The site on this DUF3224 domain-containing protein from Actinomycetes posed a mixed chemical problem. Valines, prolines and a tryptophan offered nonpolar surface across its strands and loops, but among them lay hydroxyls, amides and carboxylates, which are costly to bury without a partner. Every structure and binding outcome here was computed rather than measured.

The target sequence was: MGKTATGTMKWEPWQPQPYAVQDGGPVLSRGTVVNHYTGDLVATGALECLVLTEADGTSPFQGLERVTGSLDGRQGSFVFRLDGVVRPGTAEATLTVVPDSGTGDLKGLRGEARYTSGNVGPDGHAEFTFEYELD

The starting 86-residue minibinder was: SRRERDKEEVVRLALAAAEAREAGRPDAEELLERAKERLREVLRKHGLPEEKVDSRVAAMQGGFEFGFHTPEAVRIYVNLLFRDVR

Folding the sequences together gives this model.
């Protein structure tokens, strides 16, 4: 019997840090991003990610995000594993709760989330949906 | 080479936009539009198909929004936008 949480996520300004440049190829970058969740999840996420940027701006990324706060009133922390893509003007991602990463009242948390954004500029935000279960 | 000089001009314009954005200056968007216009002109000049020109200009906007704003990052990203340019 699963539960659904919905809300909005906004990120603090951040800068990708290029660390490998392929001659004639895409750019690898790393980043640290602070995310602020509101809605059914009220939390701060600390994301460490790797990003591959292509010449047309398509930028697949992966990362791990420690989320600390309240999910439907239950306080604790957990880790999302993120897989996503940023394109000029848009972003989307699939997030999976890392098994056994939950703490506090979130022990045993399992689930998957998605977010999408049609505004990835400085005033941007993403809408998210999180399907979860607790042990 | 002419390609390199043209690329360096685009780097200069993109960096000016990034610096303005980081300083909170109101002309950052205008400077970015100048960089994008020049990128379009240069890519056309060097024979890139129009479809790719459009995508590279959009990518410049995307990279700016994404945060490639330091001199090193701007240069690296603009170099990427010149992929396959003769």
């Amino acid at each position: 019997m699963g539960k659904t949480a919905t809300g909005t996520m906004k990120w603090e300004p951040w800068q990708p840090q290029p660390y490998a440049v392929q001659d004639g190829g895409p750019v690898l970058s790393r980043g640290t991003v602070v995310n602020h969740y509101t809605g059914d999840l009220v939390a701060t996420g600390a994301l460490e990610c790797l990003v591959l940027t292509e010449a047309d701006g398509t930028s697949p990324f992966q990362g791990l995000e420690r989320v600390t706060g309240s999910l439907d009133g239950r306080q604790g922390s957990f880790v999302f594993r993120l897989d996503g893509v940023v394109r000029p003007g848009t972003a989307e991602a699939t997030l999976t709760v890392v098994p056994d990463s939950g703490t506090g009242d979130l022990k045993g948390l399992r689930g998957e989330a998605r977010y999408t954004s049609g505004n990835v500029g400085p005033d941007g935000h993403a809408e998210f949906t999180f399907e979860y279960e607790l042990d | 080479s002419r390609r390199e000089r043209d690329k360096e001009e685009v780097v200069r314009l993109a960096l000016a936009a990034a610096e303005a954005r980081e300083a909170g200056r109101p002309d950052a968007e205008e400077l970015l539009e100048r960089a994008k216009e020049r990128l379009r002109e240069v890519l056309r000049k060097h024979g890139l198909p129009e479809e790719k020109v459009d995508s590279r200009v959009a990518a410049m906007q995307g990279g700016f929004e994404f945060g490639f704003h330091t001199p090193e990052a701007v240069r690296i990203y603009v170099n990427l936008l010149f992929r396959d340019v003769r």

Each step changed the binder in the best design so far.

## Step 1: L80S

Binder L80, on helix 4, lay against target V27, T53, E54 and A55. Following L80S, the binder was predicted to bind far less tightly. No reliable pose emerged, probably because serine was too small and polar to cover that patch. Leucine stayed.

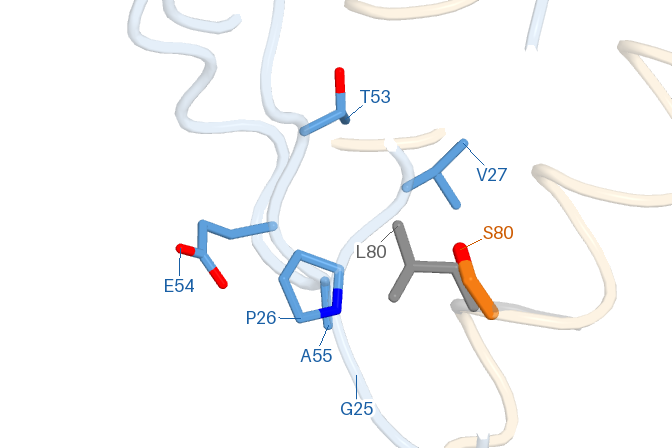
L80S overlaid on the earlier pose, with the old side chain gray, the new one orange and target residues, including V27, T53 and A55, blue. Here and below, any dashes link polar atoms that lie close in one sampled model; the text counts only contacts that most of the models share.

## Step 2: A59L, A73M, Y77F

Binder A59 on helix 3 touched target D56, while A73 and Y77 on helix 4 met target P18 and T53, respectively. Against the starting design, A59L, A73M and Y77F were predicted to leave a far poorer binder. It could not be placed with confidence and was dropped. Enlarging the alanines may have crowded the interface.

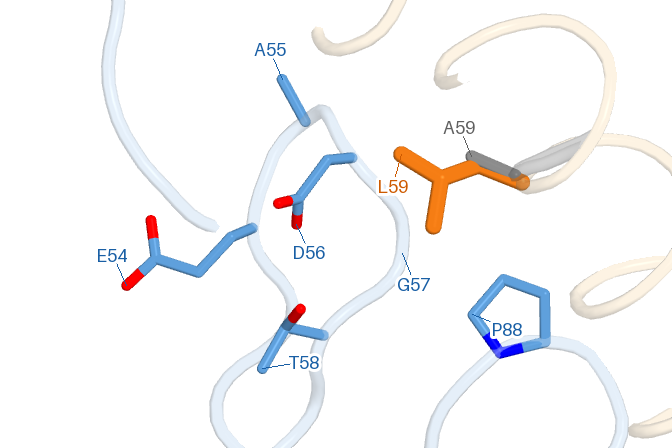
A59L overlaid on the earlier pose, near target D56 and P88.

## Step 3: F68Y

The binder's loop residue F68 rested on target P16 and P18. Due to F68Y, the modelled interaction was reinforced. Tyrosine kept those contacts and hydrogen-bonded to target S29 and T53, apparently giving the strand hydroxyls a partner without sacrificing ring packing. It was carried forward.

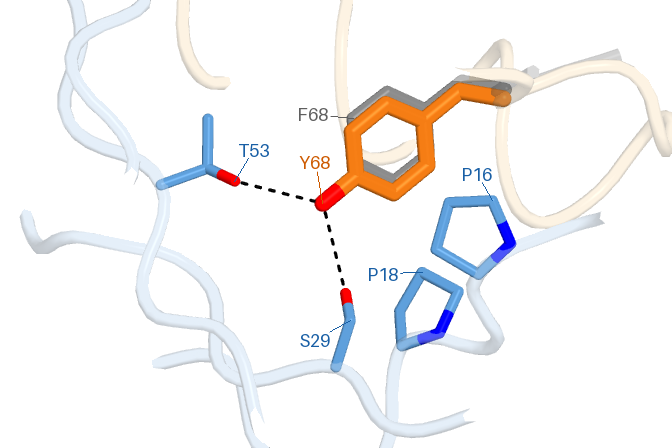
F68Y with target P16, P18, S29 and T53.

## Step 4: T70S

Binder T70, in the same loop, only grazed target Q15. In the T70S variant, predicted binding was far weaker than in the best design so far. The pose became uncertain, which so slight a contact did not explain; threonine's methyl may have helped shape the loop. Threonine stayed.

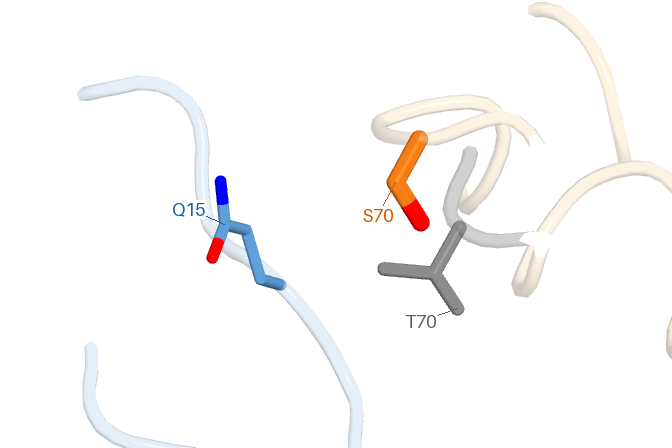
T70S beside target Q15.

## Step 5: G62A, Y68F, A73F

Binder G62 on helix 3 brushed target P88, Y68 bonded to target S29 and T53, and A73 touched target P18. Following G62A, Y68F and A73F, the binder was expected to hold far less tightly. It had no dependable pose and was discarded. Added bulk plausibly compounded the loss of the useful hydroxyl.

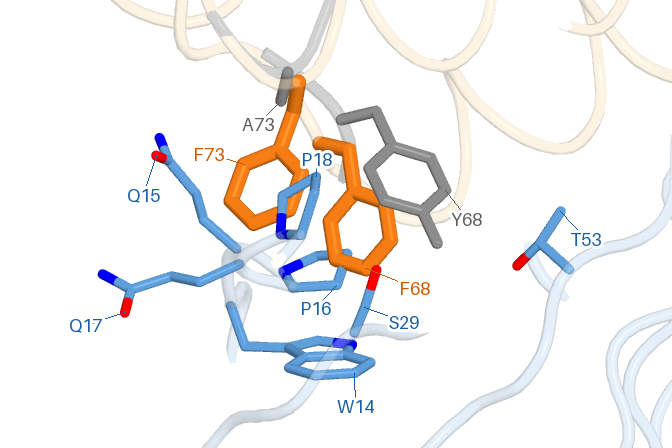
Y68F and A73F overlaid on the earlier pose, near target P16, P18, S29 and T53.

## Step 6: R21H, F66Y, L80G

Binder R21 on helix 1 scarcely reached target P122, F66 on helix 3 sat among target W14, P16, V51 and V86, and L80 covered the target's V27 patch. R21H, F66Y and L80G were predicted to make a much poorer binder. No convincing complex formed, and none was kept. Losing leucine could have sufficed, as in step 1, though a hydroxyl in F66's nonpolar surroundings may also have hurt.

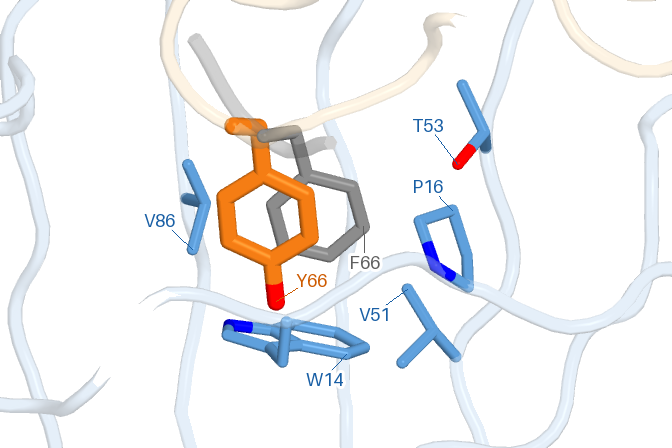
F66Y among target W14, P16, V51 and V86.

## Step 7: I76A

Binder I76 on helix 4 contacted target P18, V21 and V27. With I76A, the computed interaction was strengthened. Alanine reached only V27, and binder Y68 and R83 lost some packing, but N79 gained a hydrogen bond to target D23 and L80 reached target P26. The smaller side chain probably let the helix settle differently against that loop. Alanine was kept.

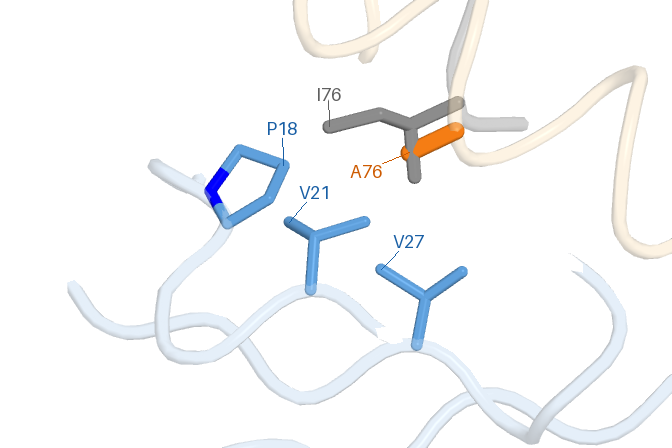
I76A with target P18, V21 and V27.

## Step 8: S55T, E65D, Y77F

On binder helix 3, S55 skimmed target D56 and E65 touched target G121; binder Y77 lay on target T53. In the S55T, E65D and Y77F variant, predicted binding was stronger. Threonine now packed against D56, aspartate reached target V120 as well as G121, and phenylalanine retained T53. The binder's F66 backbone also gained a hydrogen bond to target W14. Helix 3 seemed better seated, though no single change could be credited. All three went forward.

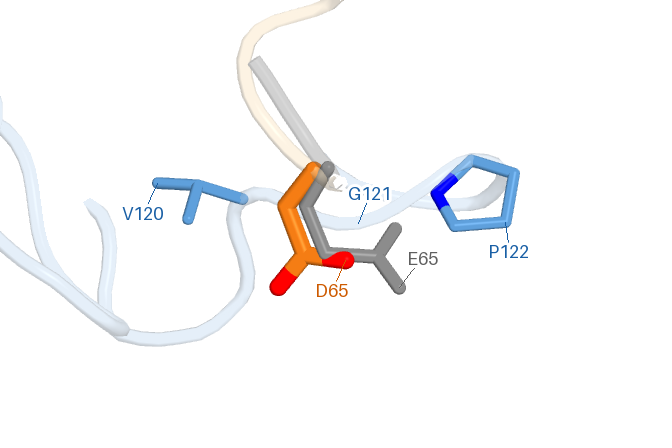
E65D with target V120, G121 and P122.

## Step 9: E22L, A59Y, D65I

Binder E22 on helix 1 hydrogen-bonded to target Q15, A59 touched target D56, and D65 met target V120 and G121. Following E22L, A59Y and D65I, the binder was predicted to bind much less tightly. Its placement was unreliable, perhaps because tyrosine did not fit where alanine had, and the set was dropped.

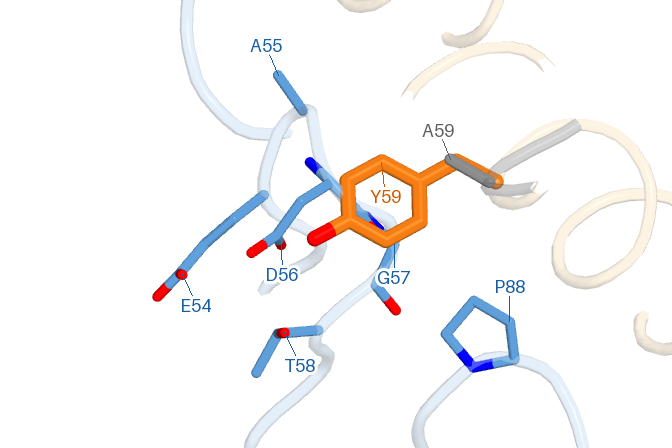
A59Y overlaid on the earlier pose, near target D56 and P88.

## Step 10: F66L, F77R

Binder F66 nestled among target W14, P16, V51 and V86, and F77 covered target T53. Against the best design so far, F66L and F77R were predicted to leave a poorer binder. Leucine touched only target V86 and V120. Arginine hydrogen-bonded to T53, while binder Y68 lost its bonds to target S29 and T53. Leucine probably underfilled the pocket, and arginine may have competed with tyrosine. Both phenylalanines stayed.

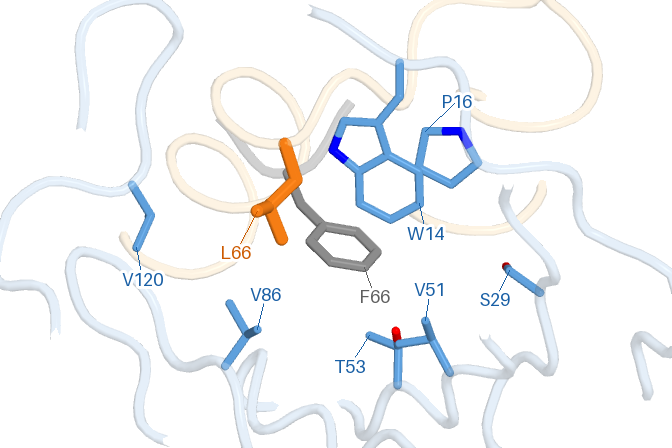
F66L with target W14, P16, V51, V86 and V120.

## Step 11: Y68F, F77R

Binder Y68 bonded to target S29 and T53, with F77 also against T53. Due to Y68F and F77R, the modelled interaction was severely undermined. Phenylalanine touched target P16 and S29 but had no hydroxyl to offer, and arginine hardly reached T53. The target's hydroxyls were presumably left poorly partnered, and neither change was kept.

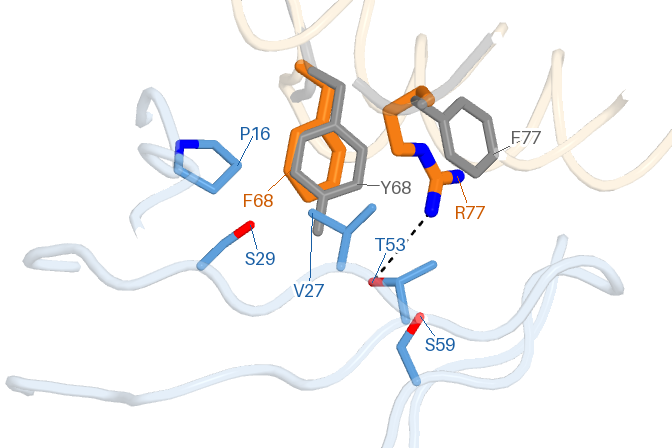
Y68F and F77R with target P16, S29 and T53.

## Step 12: R21Y, E22M

Binder R21 lay at the fringe of target P122, and E22 hydrogen-bonded to target Q15. In the R21Y and E22M variant, computed binding was stronger than in the best design so far. Tyrosine remained peripheral, but methionine packed against Q15, as did binder H69 and T70, and H69 took up a hydrogen bond to it. Enclosing the glutamine may have outweighed the old bond, although the changes were not separated. Both were carried forward.

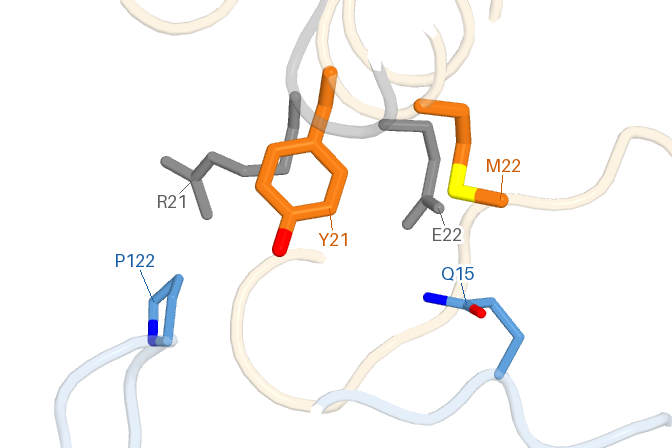
E22M and R21Y with target Q15 and P122.

## Step 13: A73M

Binder A73 sat against target P18. Following A73M, the binder was expected to bind less tightly. Methionine reached beyond P18 to target V27 and S29, but binder Y68 lost its bond to S29 and its packing against target T53, and F66 lost target P16. The longer side chain apparently displaced better contacts, so alanine stayed.

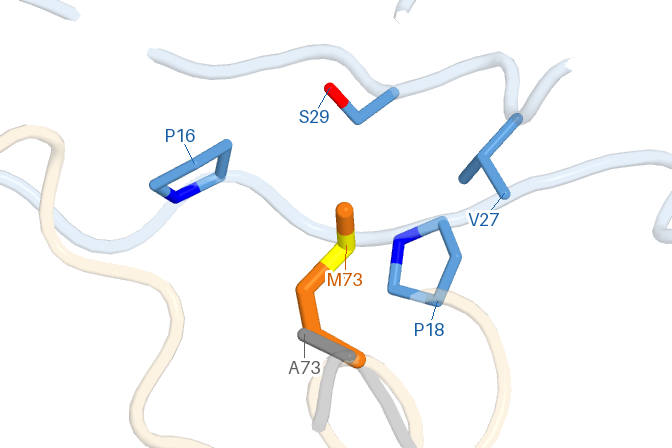
A73M with target P16, P18, V27 and S29.

## Step 14: H69L, A73S

The binder's loop residue H69 hydrogen-bonded to target Q15, and A73 touched target P18. H69L and A73S were predicted to leave a poorer binder. Leucine found no lasting contact, serine kept P18, and binder N79 lost its bond to target D23. Removing the glutamine's partner was a plausible cost, as was putting a hydroxyl against proline. Both were discarded.

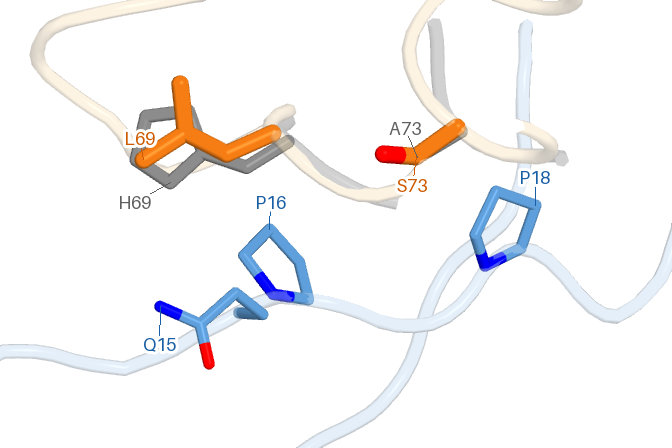
A73S and H69L with target Q15, P16 and P18.

## Step 15: H69F, A73D, A76I

Binder H69, A73 and A76 met target Q15, P18 and V27, respectively. Due to H69F, A73D and A76I, the predicted interaction was greatly weakened. Phenylalanine made no stable contact, aspartate lay on P18, and isoleucine regained target P18 and V21. Binder M22 left Q15, and F66 lost its backbone bond to target W14. A charge against proline, a missing polar partner and restored bulk could all have contributed. None was kept.

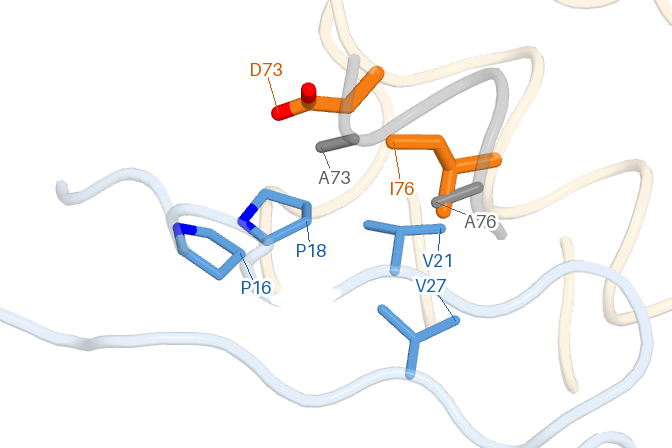
A76I and A73D with target P18, V21 and V27.

## Step 16: R56M, G67Q

Binder R56 on helix 3 grazed target A55, and loop residue G67 skirted target W14, Q15 and P16. In the R56M and G67Q variant, modelled binding was far weaker. Methionine touched target D56, and glutamine met target P13 and W14, bonding to the latter's backbone. However, binder M22 and H69 both lost Q15, suggesting that replacing glycine distorted the loop. The pair was dropped.

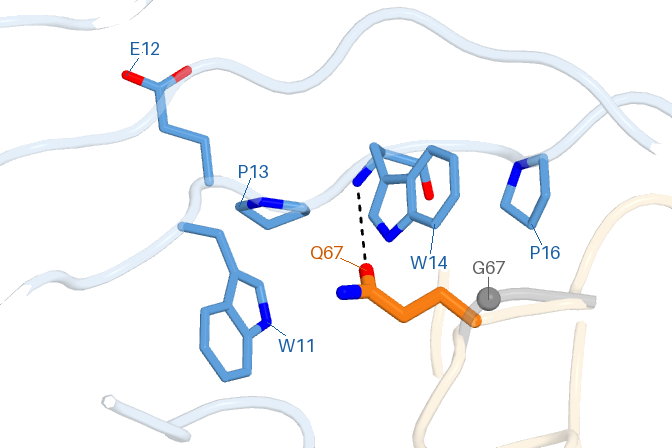
G67Q with target P13, W14 and P16.

## Step 17: A59L, L80K

Binder A59 touched target D56, while L80 covered target G25, P26, V27, E54 and A55. Following A59L and L80K, the binder was predicted to bind far less tightly. No trustworthy pose remained, and neither change was kept. Burying lysine's charge was probably costly, and leucine at position 59 may have added crowding.

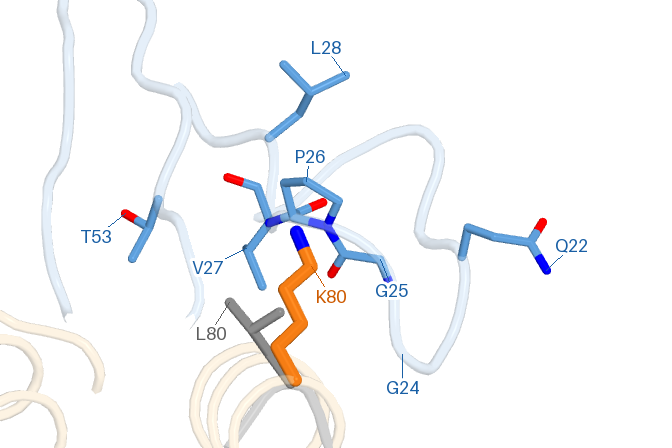
L80K overlaid on the earlier pose, near target G25, P26 and V27.

## Step 18: D65Y

Binder D65 rested against target G121. Against the best design so far, D65Y was predicted to leave a poorer binder. Tyrosine added target P122, while binder T70 lost target Q15. These small shifts did not clearly explain the result. Aspartate stayed.

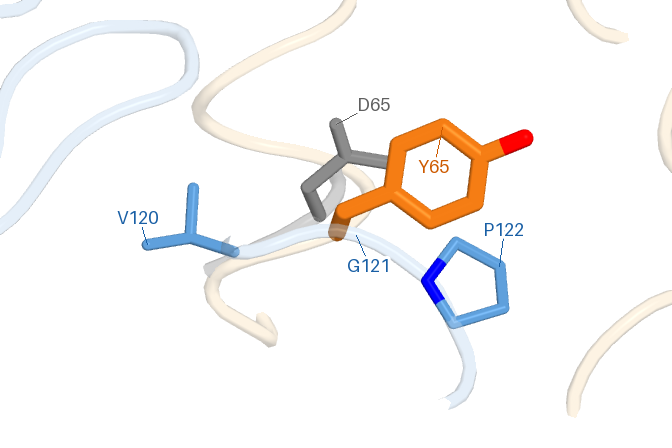
D65Y with target V120, G121 and P122.

## Step 19: Y68M, E72K

Binder Y68 lay on target P16 and bonded to target S29 and T53; E72 on helix 4 bonded to target Q17 and touched target P18. Due to Y68M and E72K, the computed interaction was badly undermined. Methionine kept only P16, while lysine stayed on P18 and bonded to its backbone instead of Q17. Binder M22 and H69 also lost target Q15. Removing tyrosine may have unseated the loop, though the charge reversal could have shared the blame. Both were dropped.

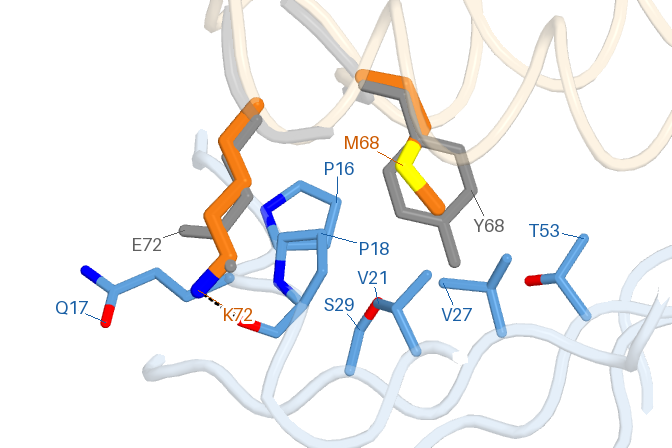
Y68M and E72K with target P16, Q17, P18, S29 and T53.

## What the target wanted

The best design overall came from step 12 and carried R21Y, E22M, S55T, E65D, F68Y, I76A and Y77F. It was predicted to bind far better than the start, with a confidently modelled interface.

Its sequence was: SRRERDKEEVVRLALAAAEAYMAGRPDAEELLERAKERLREVLRKHGLPEEKVDTRVAAMQGGFDFGYHTPEAVRAFVNLLFRDVR

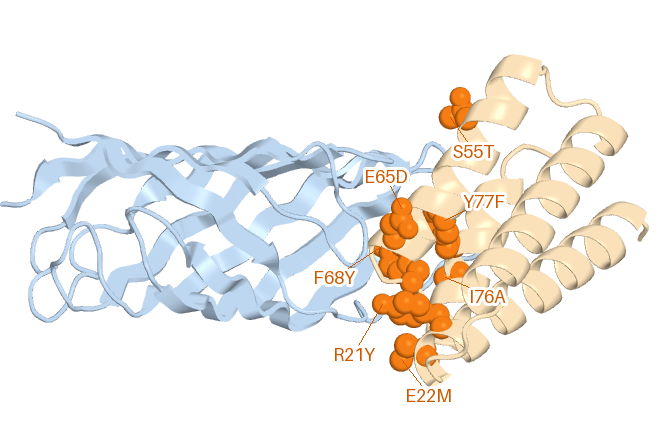
The final complex, with the target pale blue, the binder pale orange and side chains that differ from the start as orange spheres.

The predictions favored a binder anchored by phenylalanine at 66 among target W14, P16, V51 and V86, tyrosine at 68 bonding to target S29 and T53, and leucine at 80 over the patch around target V27. They also favored alanine at binder positions 73 and 76, and threonine at 70. Support for surrounding target Q15 with binder M22 and H69, and for keeping A59 and G67 small, came only from combined changes.

The predictions argued against shrinking or charging binder position 80, removing the hydroxyl at 68, and adding bulk at 65, 73 or 76, and less directly against arginine at 77. Larger side chains often touched more of the target while costing their neighbors hydrogen bonds, so the favored designs paired a few well-matched anchors with small residues that seemed to let them seat.